Fitting a helical minibinder to an N-acetyltransferase

A surface that mixes exposed hydrocarbon with charged groups poses a chemical problem: a binder has to cover the greasy parts closely without stripping water from polar atoms it cannot pair. Here the surface belongs to an N-acetyltransferase from Methanosarcinaceae, where one helical stretch displays phenylalanine, isoleucine and leucines, and another sets a methionine among basic residues.

The target sequence is MSIEAIERGFVWKLHVIKRQSMTAFKLILGSLAIHRWVRVADNHITHMSDEALKDVLRLYNENFPEINEKRFTMYARSFKKTTYVYKDNDEVKGYCLYYVTSPLSSLGLKKTATLYSFTVDSRCRGQGIGTNLLQNSIHEMRLNRIDRIKLYVDSDNIAAINLYQKVGFEVKEEVMDICGLGKKCYEMEIKFDKKSQAGSDLSGNPFMVT

The starting binder, 77 residues long, is MFEETLRLFFFQYGYPEEEAEEIKKVFLRYYERAKEEGDFDPMVRYVNEYRKKDPNLLLAVALRLVIEEGVDRAKFN

This is the structural model for those sequences.
Amino acid sequence: MSIEAIERGFVWKLHVIKRQSMTAFKLILGSLAIHRWVRVADNHITHMSDEALKDVLRLYNENFPEINEKRFTMYARSFKKTTYVYKDNDEVKGYCLYYVTSPLSSLGLKKTATLYSFTVDSRCRGQGIGTNLLQNSIHEMRLNRIDRIKLYVDSDNIAAINLYQKVGFEVKEEVMDICGLGKKCYEMEIKFDKKSQAGSDLSGNPFMVT
Amino acid sequence: MFEETLRLFFFQYGYPEEEAEEIKKVFLRYYERAKEEGDFDPMVRYVNEYRKKDPNLLLAVALRLVIEEGVDRAKFN
């Protein structure tokens, strides 16, 4: 039995999978790549929990015209460690949900986070909650070796674009149909440089962060 | 954690919830026994046999077992 025969068999199975959606496998790899995750402590912002999900879904349902509760819930449960919930007096005031993907070729080493859903309770806007959510989550993901964060935003949503630019996102390109059929939107991204990812800075022991 | 991989797979491939739960129970039974006994070969054999029904599920389970449990990828047909 040759090493080439073994590798060809596994590559052939991957090739068969390519004729179907590759999204599931990139998401599975992403979800595995965040198993060892170091949380940055914060007084108001926690990771998603099953206890918070009901209130987070309420905000999601209230603030978006096109609702997919099943997909939202699946992402929120599969990516709890990259889903951030702002609470004040036990009330959920906002959230940001990222899912993580990794290409099959990197097997979890290259990690892209995508901001899937982000909102602040309409009664609480103008208090810096959104900025805090984004800054806290971006900081934590940098420390946990996410290579890139991206999002898609309707090109007409100037307020959101300004907020994303304030926290370090840059417009990467204009794309069609991702924000809705026939709609123009921007892909915006943060790329983390090699020096912020380098070395033994993974000594980010949770005990040292509290 | 293992069941999160199956849930994500079934959702992305649009499996009916009842069918997904039935399949999940069987794979979880094999996985838990493999963890208890420290031997994944029975699970690998079941996964390879299941390939006849769904080769995509085989890949999803194999990826999880190789990455998280260190199973030799050459054992998957």
């Amino acid at each position: 039995m040759s090493i080439e025969a073994i590798e060809r068999g596994f590559v052939w199975k991957l090739h068969v999978i390519k004729r179907q959606s590759m999204t599931a496998f990139k998401l599975i790899l992403g979800s595995l790549a965040i198993h060892r995750w170091v949380r940055v402590a914060d007084n108001h912002i926690t990771h998603m929990s099953d206890e918070a999900l009901k209130d987070v879904l309420r905000l999601y349902n209230e603030n978006f015209p096109e609702i997919n509760e099943k997909r939202f819930t699946m992402y929120a449960r599969s990516f709890k460690k990259t889903t951030y919930v702002y609470k004040d007096n036990d009330e959920v005031k906002g959230y940001c949900l990222y899912y993580v993907t990794s290409p099959l070729s990197s097997l979890g080493l290259k990690k892209t986070a995508t901001l899937y859903s982000f909102t602040v309770d309409s009664r609480c806007r103008g208090q810096g909650i959104g900025t805090n959510l984004l800054q806290n989550s971006i900081h934590e993901m940098r420390l946990n070796r996410i290579d890139r964060i991206k999002l898609y935003v309707d090109s007409d949503n100037i307020a959101a674009i300004n907020l994303y630019q304030k926290v370090g996102f840059e417009v990467k390109e204009e794309v069609m149909d991702i924000c809705g059929l026939g709609k123009k939107c921007y892909e915006m991204e943060i790329k983390f440089d090699k020096k912020s990812q380098a070395g033994s800075d993974l000594s980010g022991n949770p005990f040292m962060v509290t | 954690m293992f069941e999160e991989t199956l849930r994500l797979f079934f959702f992305q491939y649009g499996y009916p919830e009842e069918e997904a739960e039935e399949i999940k129970k069987v794979f979880l039974r094999y996985y838990e026994r493999a963890k208890e006994e420290g031997d994944f070969d029975p699970m690998v054999r079941y996964v390879n046999e299941y390939r006849k029904k769904d080769p995509n599920l085989l890949l999803a389970v194999a990826l999880r077992l190789v990455i998280e449990e260190g199973v030799d990828r050459a054992k998957f047909n």

All structures here are computer models, so every effect on binding is a prediction and not a measurement.

At the start, binder helix 1 lays Leu8 against target Leu27, Ile28 and Met74, with Phe11 and Tyr13 also in the interface. Binder helix 4 runs along target Phe25, Leu32 and His35. Each step modifies the best design so far and is compared with it.

The first step, isoleucine in place of Ala74 in a binder loop, gives a predicted loss. Alanine has no consistent contact with the target, and the variant cannot be positioned reliably, so the contacts offer no explanation.

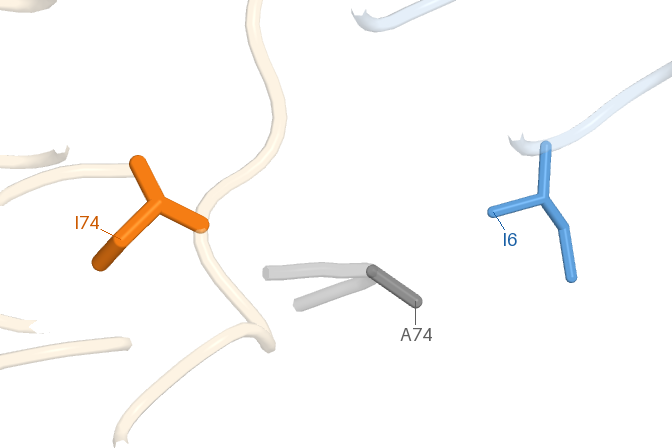
Isoleucine in place of binder Ala74, overlaid on the earlier pose near target Ile6, with the old side chain gray, the new one orange and target residues blue. Each close-up shows one of several predicted models, with close polar atoms joined by dashes; the text goes by what most predictions agree on, which may be fewer bonds.

Threonine in place of Ala60, in binder helix 4, brings a predicted gain and is kept. Alanine rests on target Phe25, whereas threonine meets Ile28, and the binder shifts so that its Phe9 also reaches Ile28. The slightly larger, branched side chain plausibly fills this space better, although some other contacts lapse.

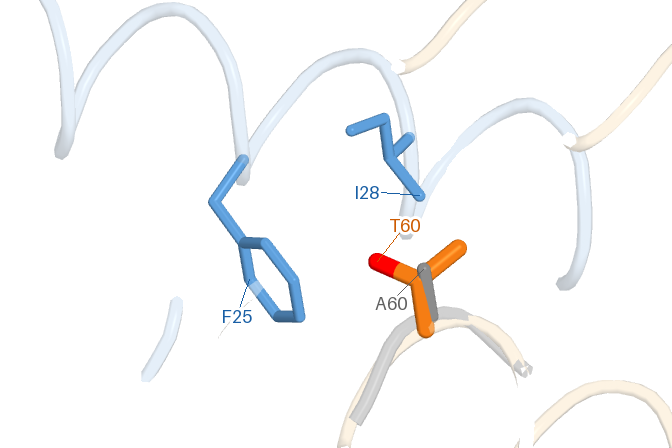
Threonine in place of binder Ala60, overlaid in the new pose beside target Phe25 and Ile28.

With leucine in place of Tyr13, in binder helix 1, the predicted loss is large. Tyrosine hydrogen-bonds to the backbone of target Ser21 and lies against Ser21, Ala24, Phe25 and Ile28, while the leucine variant has no dependable placement. Ring and hydroxyl disappear together, so this step cannot say which matters.

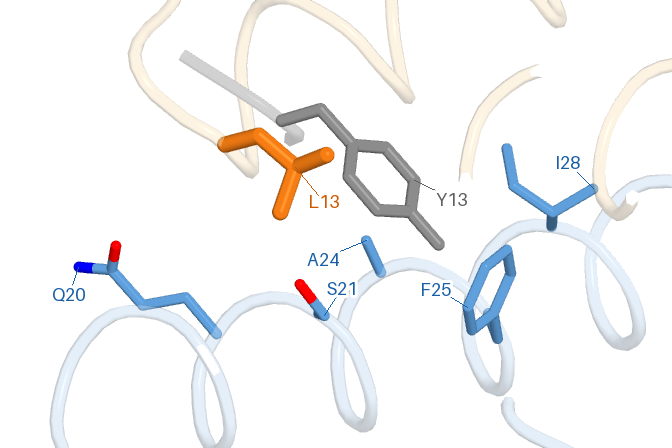
Leucine in place of binder Tyr13, among target Ser21, Ala24, Phe25 and Ile28.

Histidine in place of Arg64, in binder helix 4, produces a predicted loss. Both side chains touch target Leu32, though the binder moves. Arginine's long, flexible hydrocarbon stem may suit this setting better than a compact polar ring.

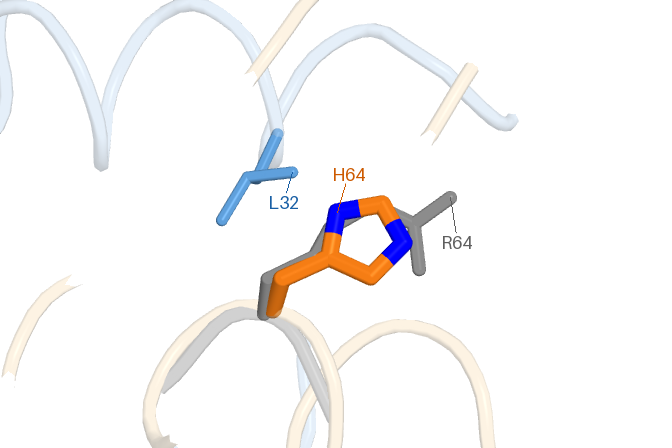
Histidine in place of binder Arg64, overlaid in the new pose beside target Leu32.

Alanine in place of Leu58, also in helix 4, yields a predicted gain and is carried forward. Neither residue touches the target consistently at this stage, so the effect is probably indirect. Removing bulk may let the helix settle: binder Leu63 regains target Phe25, and binder Arg7 no longer sits near the like charge of target Arg77.

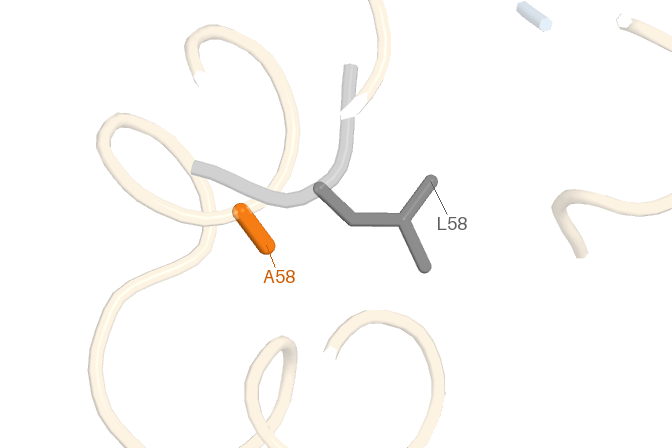
Alanine in place of binder Leu58, with no target residue near enough to draw.

Tyrosine in place of Arg64 comes out as a predicted loss. The ring keeps the contact with target Leu32, but the binder shifts, its Tyr13 leaving target Ile28 and its Ile67 leaving target His35. New contacts from helix 1 apparently do not compensate.

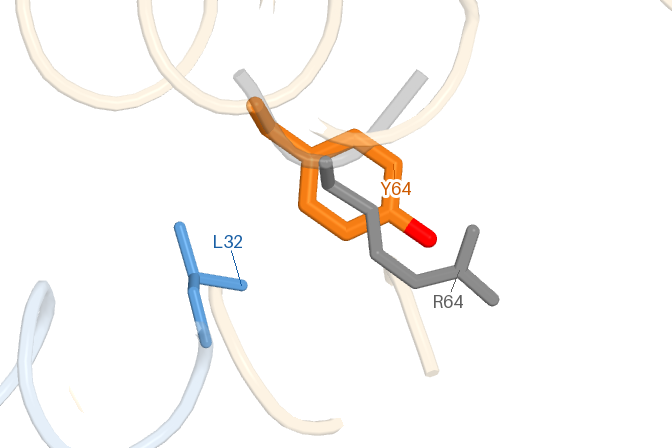
Tyrosine in place of binder Arg64, beside target Leu32.

Restoring alanine in place of Thr60 leads to a predicted loss. Where threonine sits against target Ile28, alanine only grazes Phe25 and Ile28, and in the shifted binder Tyr13 loses its hydrogen bond to target Ser21. Threonine seems to help seat this version of the binder, and it stays.

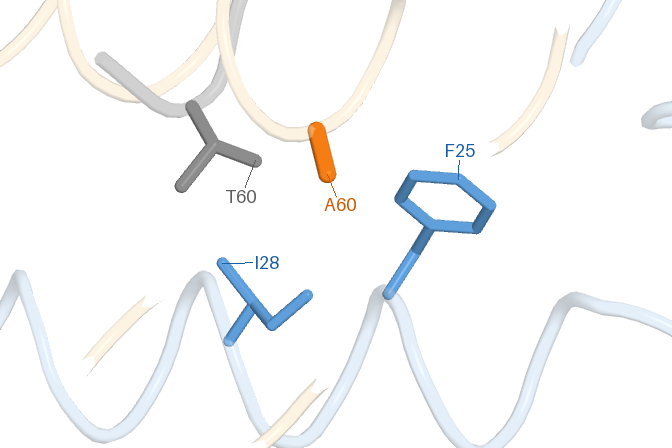
Alanine in place of binder Thr60, beside target Phe25 and Ile28.

Leucine in place of Phe11, in binder helix 1, causes a large predicted loss. Phenylalanine lies across target Lys70, Arg71 and Met74, and without it no reliable arrangement emerges. Lysine and arginine carry their charges on long hydrocarbon stems, which together with methionine probably form a bed that a flat ring covers better than leucine can.

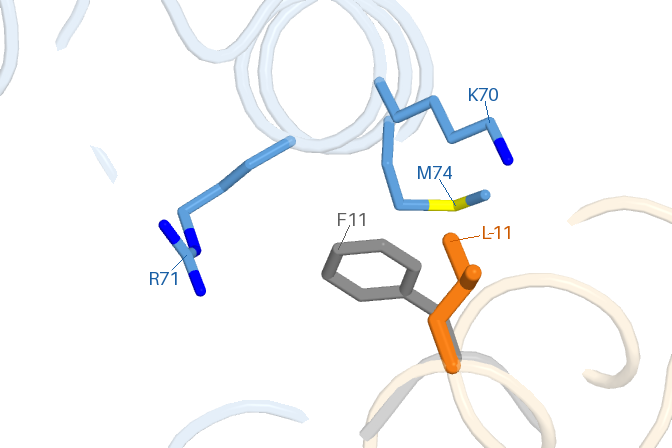
Leucine in place of binder Phe11, overlaid on the earlier pose with target Lys70, Arg71 and Met74.

The next step combines tyrosine in place of Arg64 with valine in place of Glu68, for a predicted gain, and both are kept. These helix 4 positions still touch target Leu32 and His35 respectively, but the binder shifts, bringing its Met1 onto the same two residues and its Arg51 onto target Trp12. Tyrosine alone gives a predicted loss on this same design, so valine makes the difference, perhaps by offering His35 a compact nonpolar neighbor with no charge to dehydrate. Whether valine needs the tyrosine is untested.

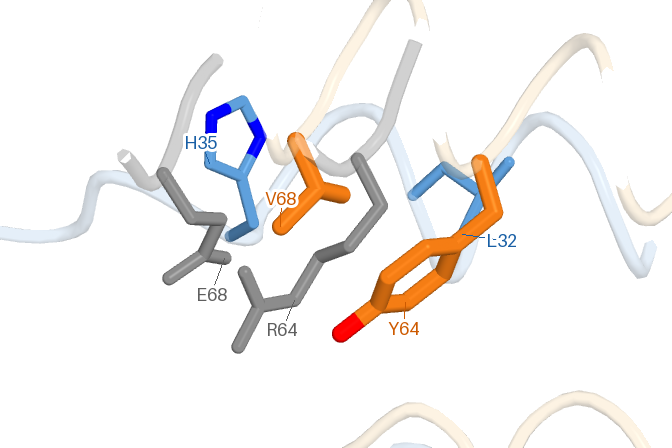
Tyrosine in place of binder Arg64 and valine in place of Glu68, beside target Leu32 and His35.

Tryptophan in place of Phe11, together with aspartate in place of Asn77 at the binder's tail, gives a predicted loss. The larger ring keeps target Arg71 and Met74 but trades Lys70 for Tyr75, and aspartate gives up asparagine's faint touch on target Trp12. Binder Tyr13 also parts from target Ser21. Tryptophan may displace helix 1, but either substitution could be responsible.

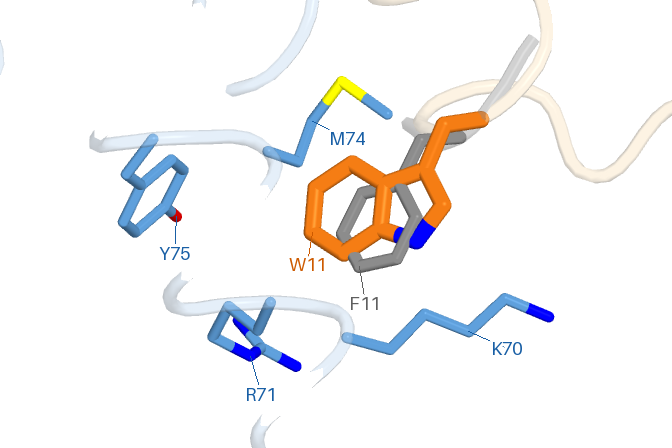
Tryptophan in place of binder Phe11, among target Lys70, Arg71, Met74 and Tyr75.

Phenylalanine in place of Ala58 and tyrosine in place of Ile67, both in binder helix 4, add up to a predicted loss. By now Ala58 rests on target Trp12, a contact that phenylalanine lacks, and binder Arg51, Leu59 and Ala62 leave Trp12 as well. Ile67 touches target Leu32 and makes a backbone hydrogen bond to His35, whereas tyrosine merely brushes His35. Excess bulk is a reasonable suspect at either position.

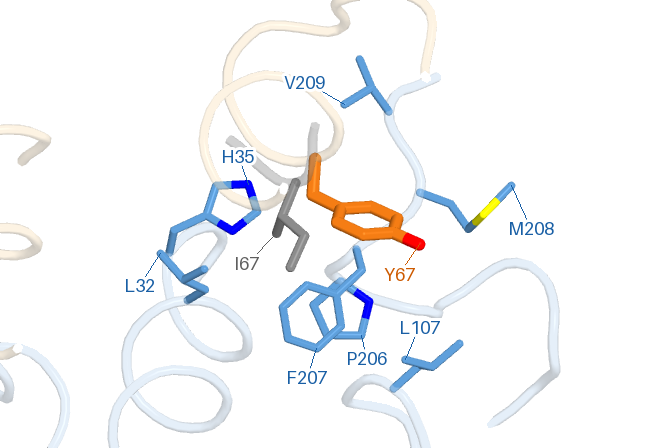
Tyrosine in place of binder Ile67, with target residues including Leu32, His35, Leu107 and Pro206.

Arginine in place of Ala74 leaves predicted binding about the same. Neither residue engages the target steadily from this binder loop. The binder shifts and sheds contacts with target Trp12, at no evident cost, and alanine is retained.

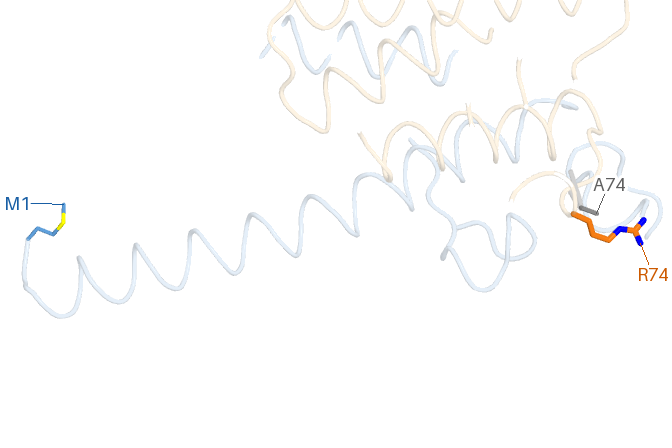
Arginine in place of binder Ala74, near target Met1.

Aspartate in place of Arg7, in binder helix 1, paired with histidine in place of Tyr64, is predicted to be roughly neutral, and neither is adopted. The two positions keep their respective contacts with target Met74 and Leu32. Aspartate removes a positive charge near target Arg77, while several contacts with target Trp12 vanish, so opposing effects may cancel.

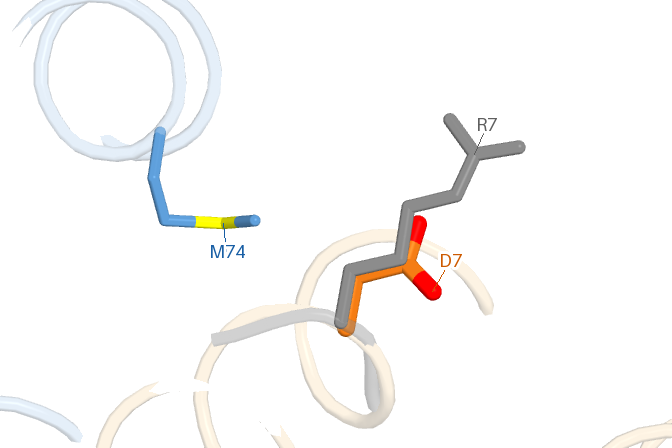
Aspartate in place of binder Arg7, beside target Met74.

Phenylalanine in place of Tyr13 gives a predicted gain and joins the best design so far. The hydrogen bond to target Ser21 goes, but the ring still touches Ser21 and Ala24 and now reaches Phe25. Binder Leu59 and Arg73 also pick up target Leu14 and Gly9 respectively. Set beside the leucine variant, this suggests that the ring is what counts, and that the hydroxyl may not repay the cost of leaving water.

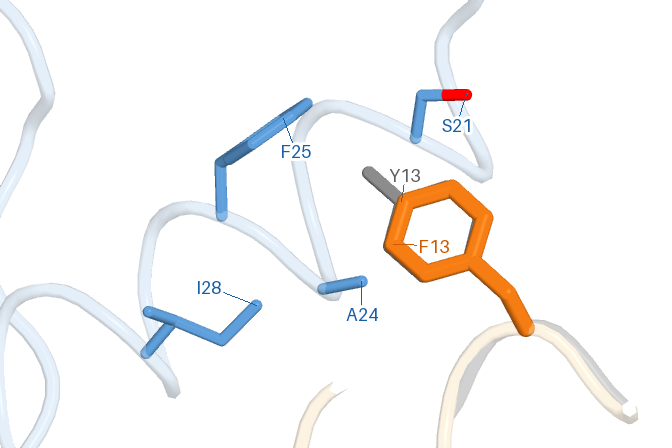
Phenylalanine in place of binder Tyr13, among target Ser21, Ala24, Phe25 and Ile28.

On its own, aspartate in place of Arg7 makes no appreciable predicted difference. Either residue touches target Met74, so the sign of the charge seems to matter little here. Arginine remains.

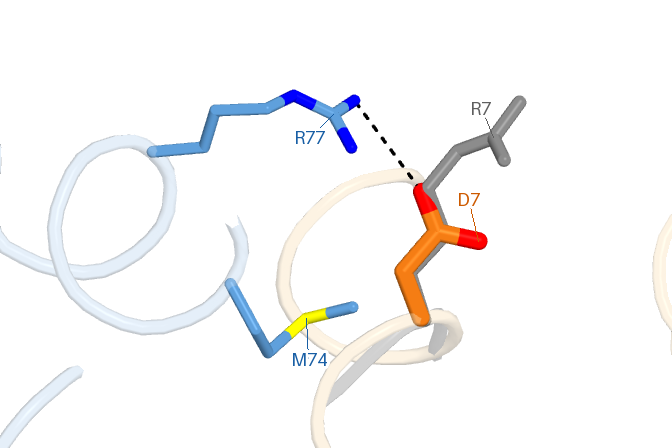
Aspartate in place of binder Arg7, near target Met74 and Arg77.

Alanine in place of Thr60, tried on this design, leaves the prediction essentially level. Threonine's contact with target Ile28 gives way to a light touch on Phe25, while binder Leu63 moves onto Phe25 and may compensate. Threonine is retained, but its value evidently depends on the surrounding residues.

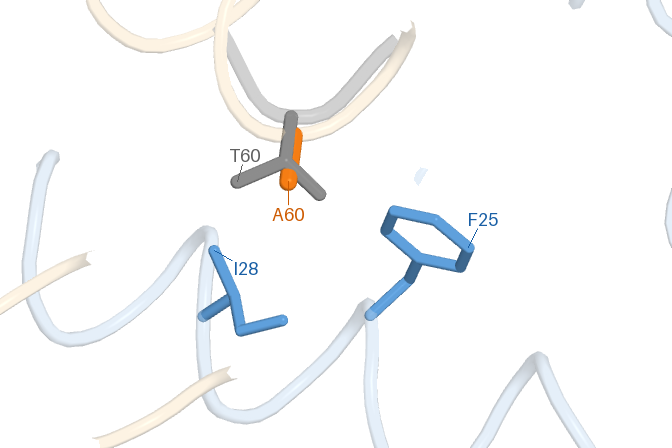
Alanine in place of binder Thr60, beside target Phe25 and Ile28.

The best design overall carries Phe13, Ala58, Thr60, Tyr64 and Val68, and shows a large predicted gain over the start, with a confidently modeled interface. Its sequence is MFEETLRLFFFQFGYPEEEAEEIKKVFLRYYERAKEEGDFDPMVRYVNEYRKKDPNLALTVALYLVIVEGVDRAKFN

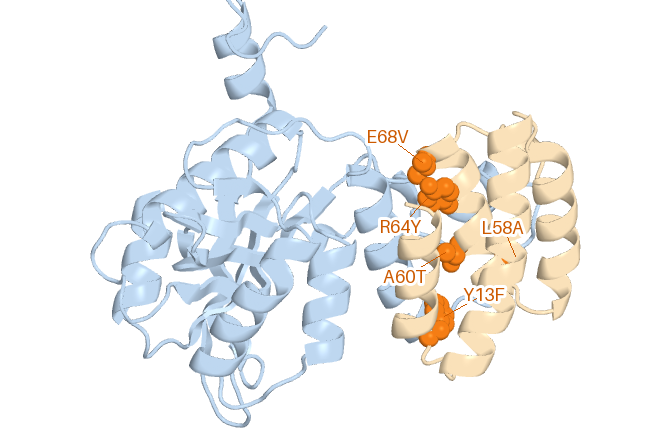
The final complex, with the target pale blue, the binder pale orange and the side chains that differ from the start as orange spheres.

For this target, the predictions favor a largely nonpolar face built from two binder helices. In helix 1 they favor phenylalanine at position 11, against target Lys70, Arg71 and Met74, and at position 13, against target Ser21, Ala24 and Phe25. In helix 4 they favor a small residue at 58, beside target Trp12, and valine at 68 paired with tyrosine at 64, over target His35 and Leu32. Threonine at 60, on target Ile28, helps in some settings. Binder Leu8 and Leu59 make broad contacts but are never varied, and position 7 accepts either charge.

The predictions weigh most heavily against leucine at binder positions 11 and 13. They also disfavor isoleucine at 74, and histidine or tyrosine at 64 while glutamate occupies 68. Larger rings at 11, 58 and 67 deserve caution, though that evidence comes only from paired substitutions.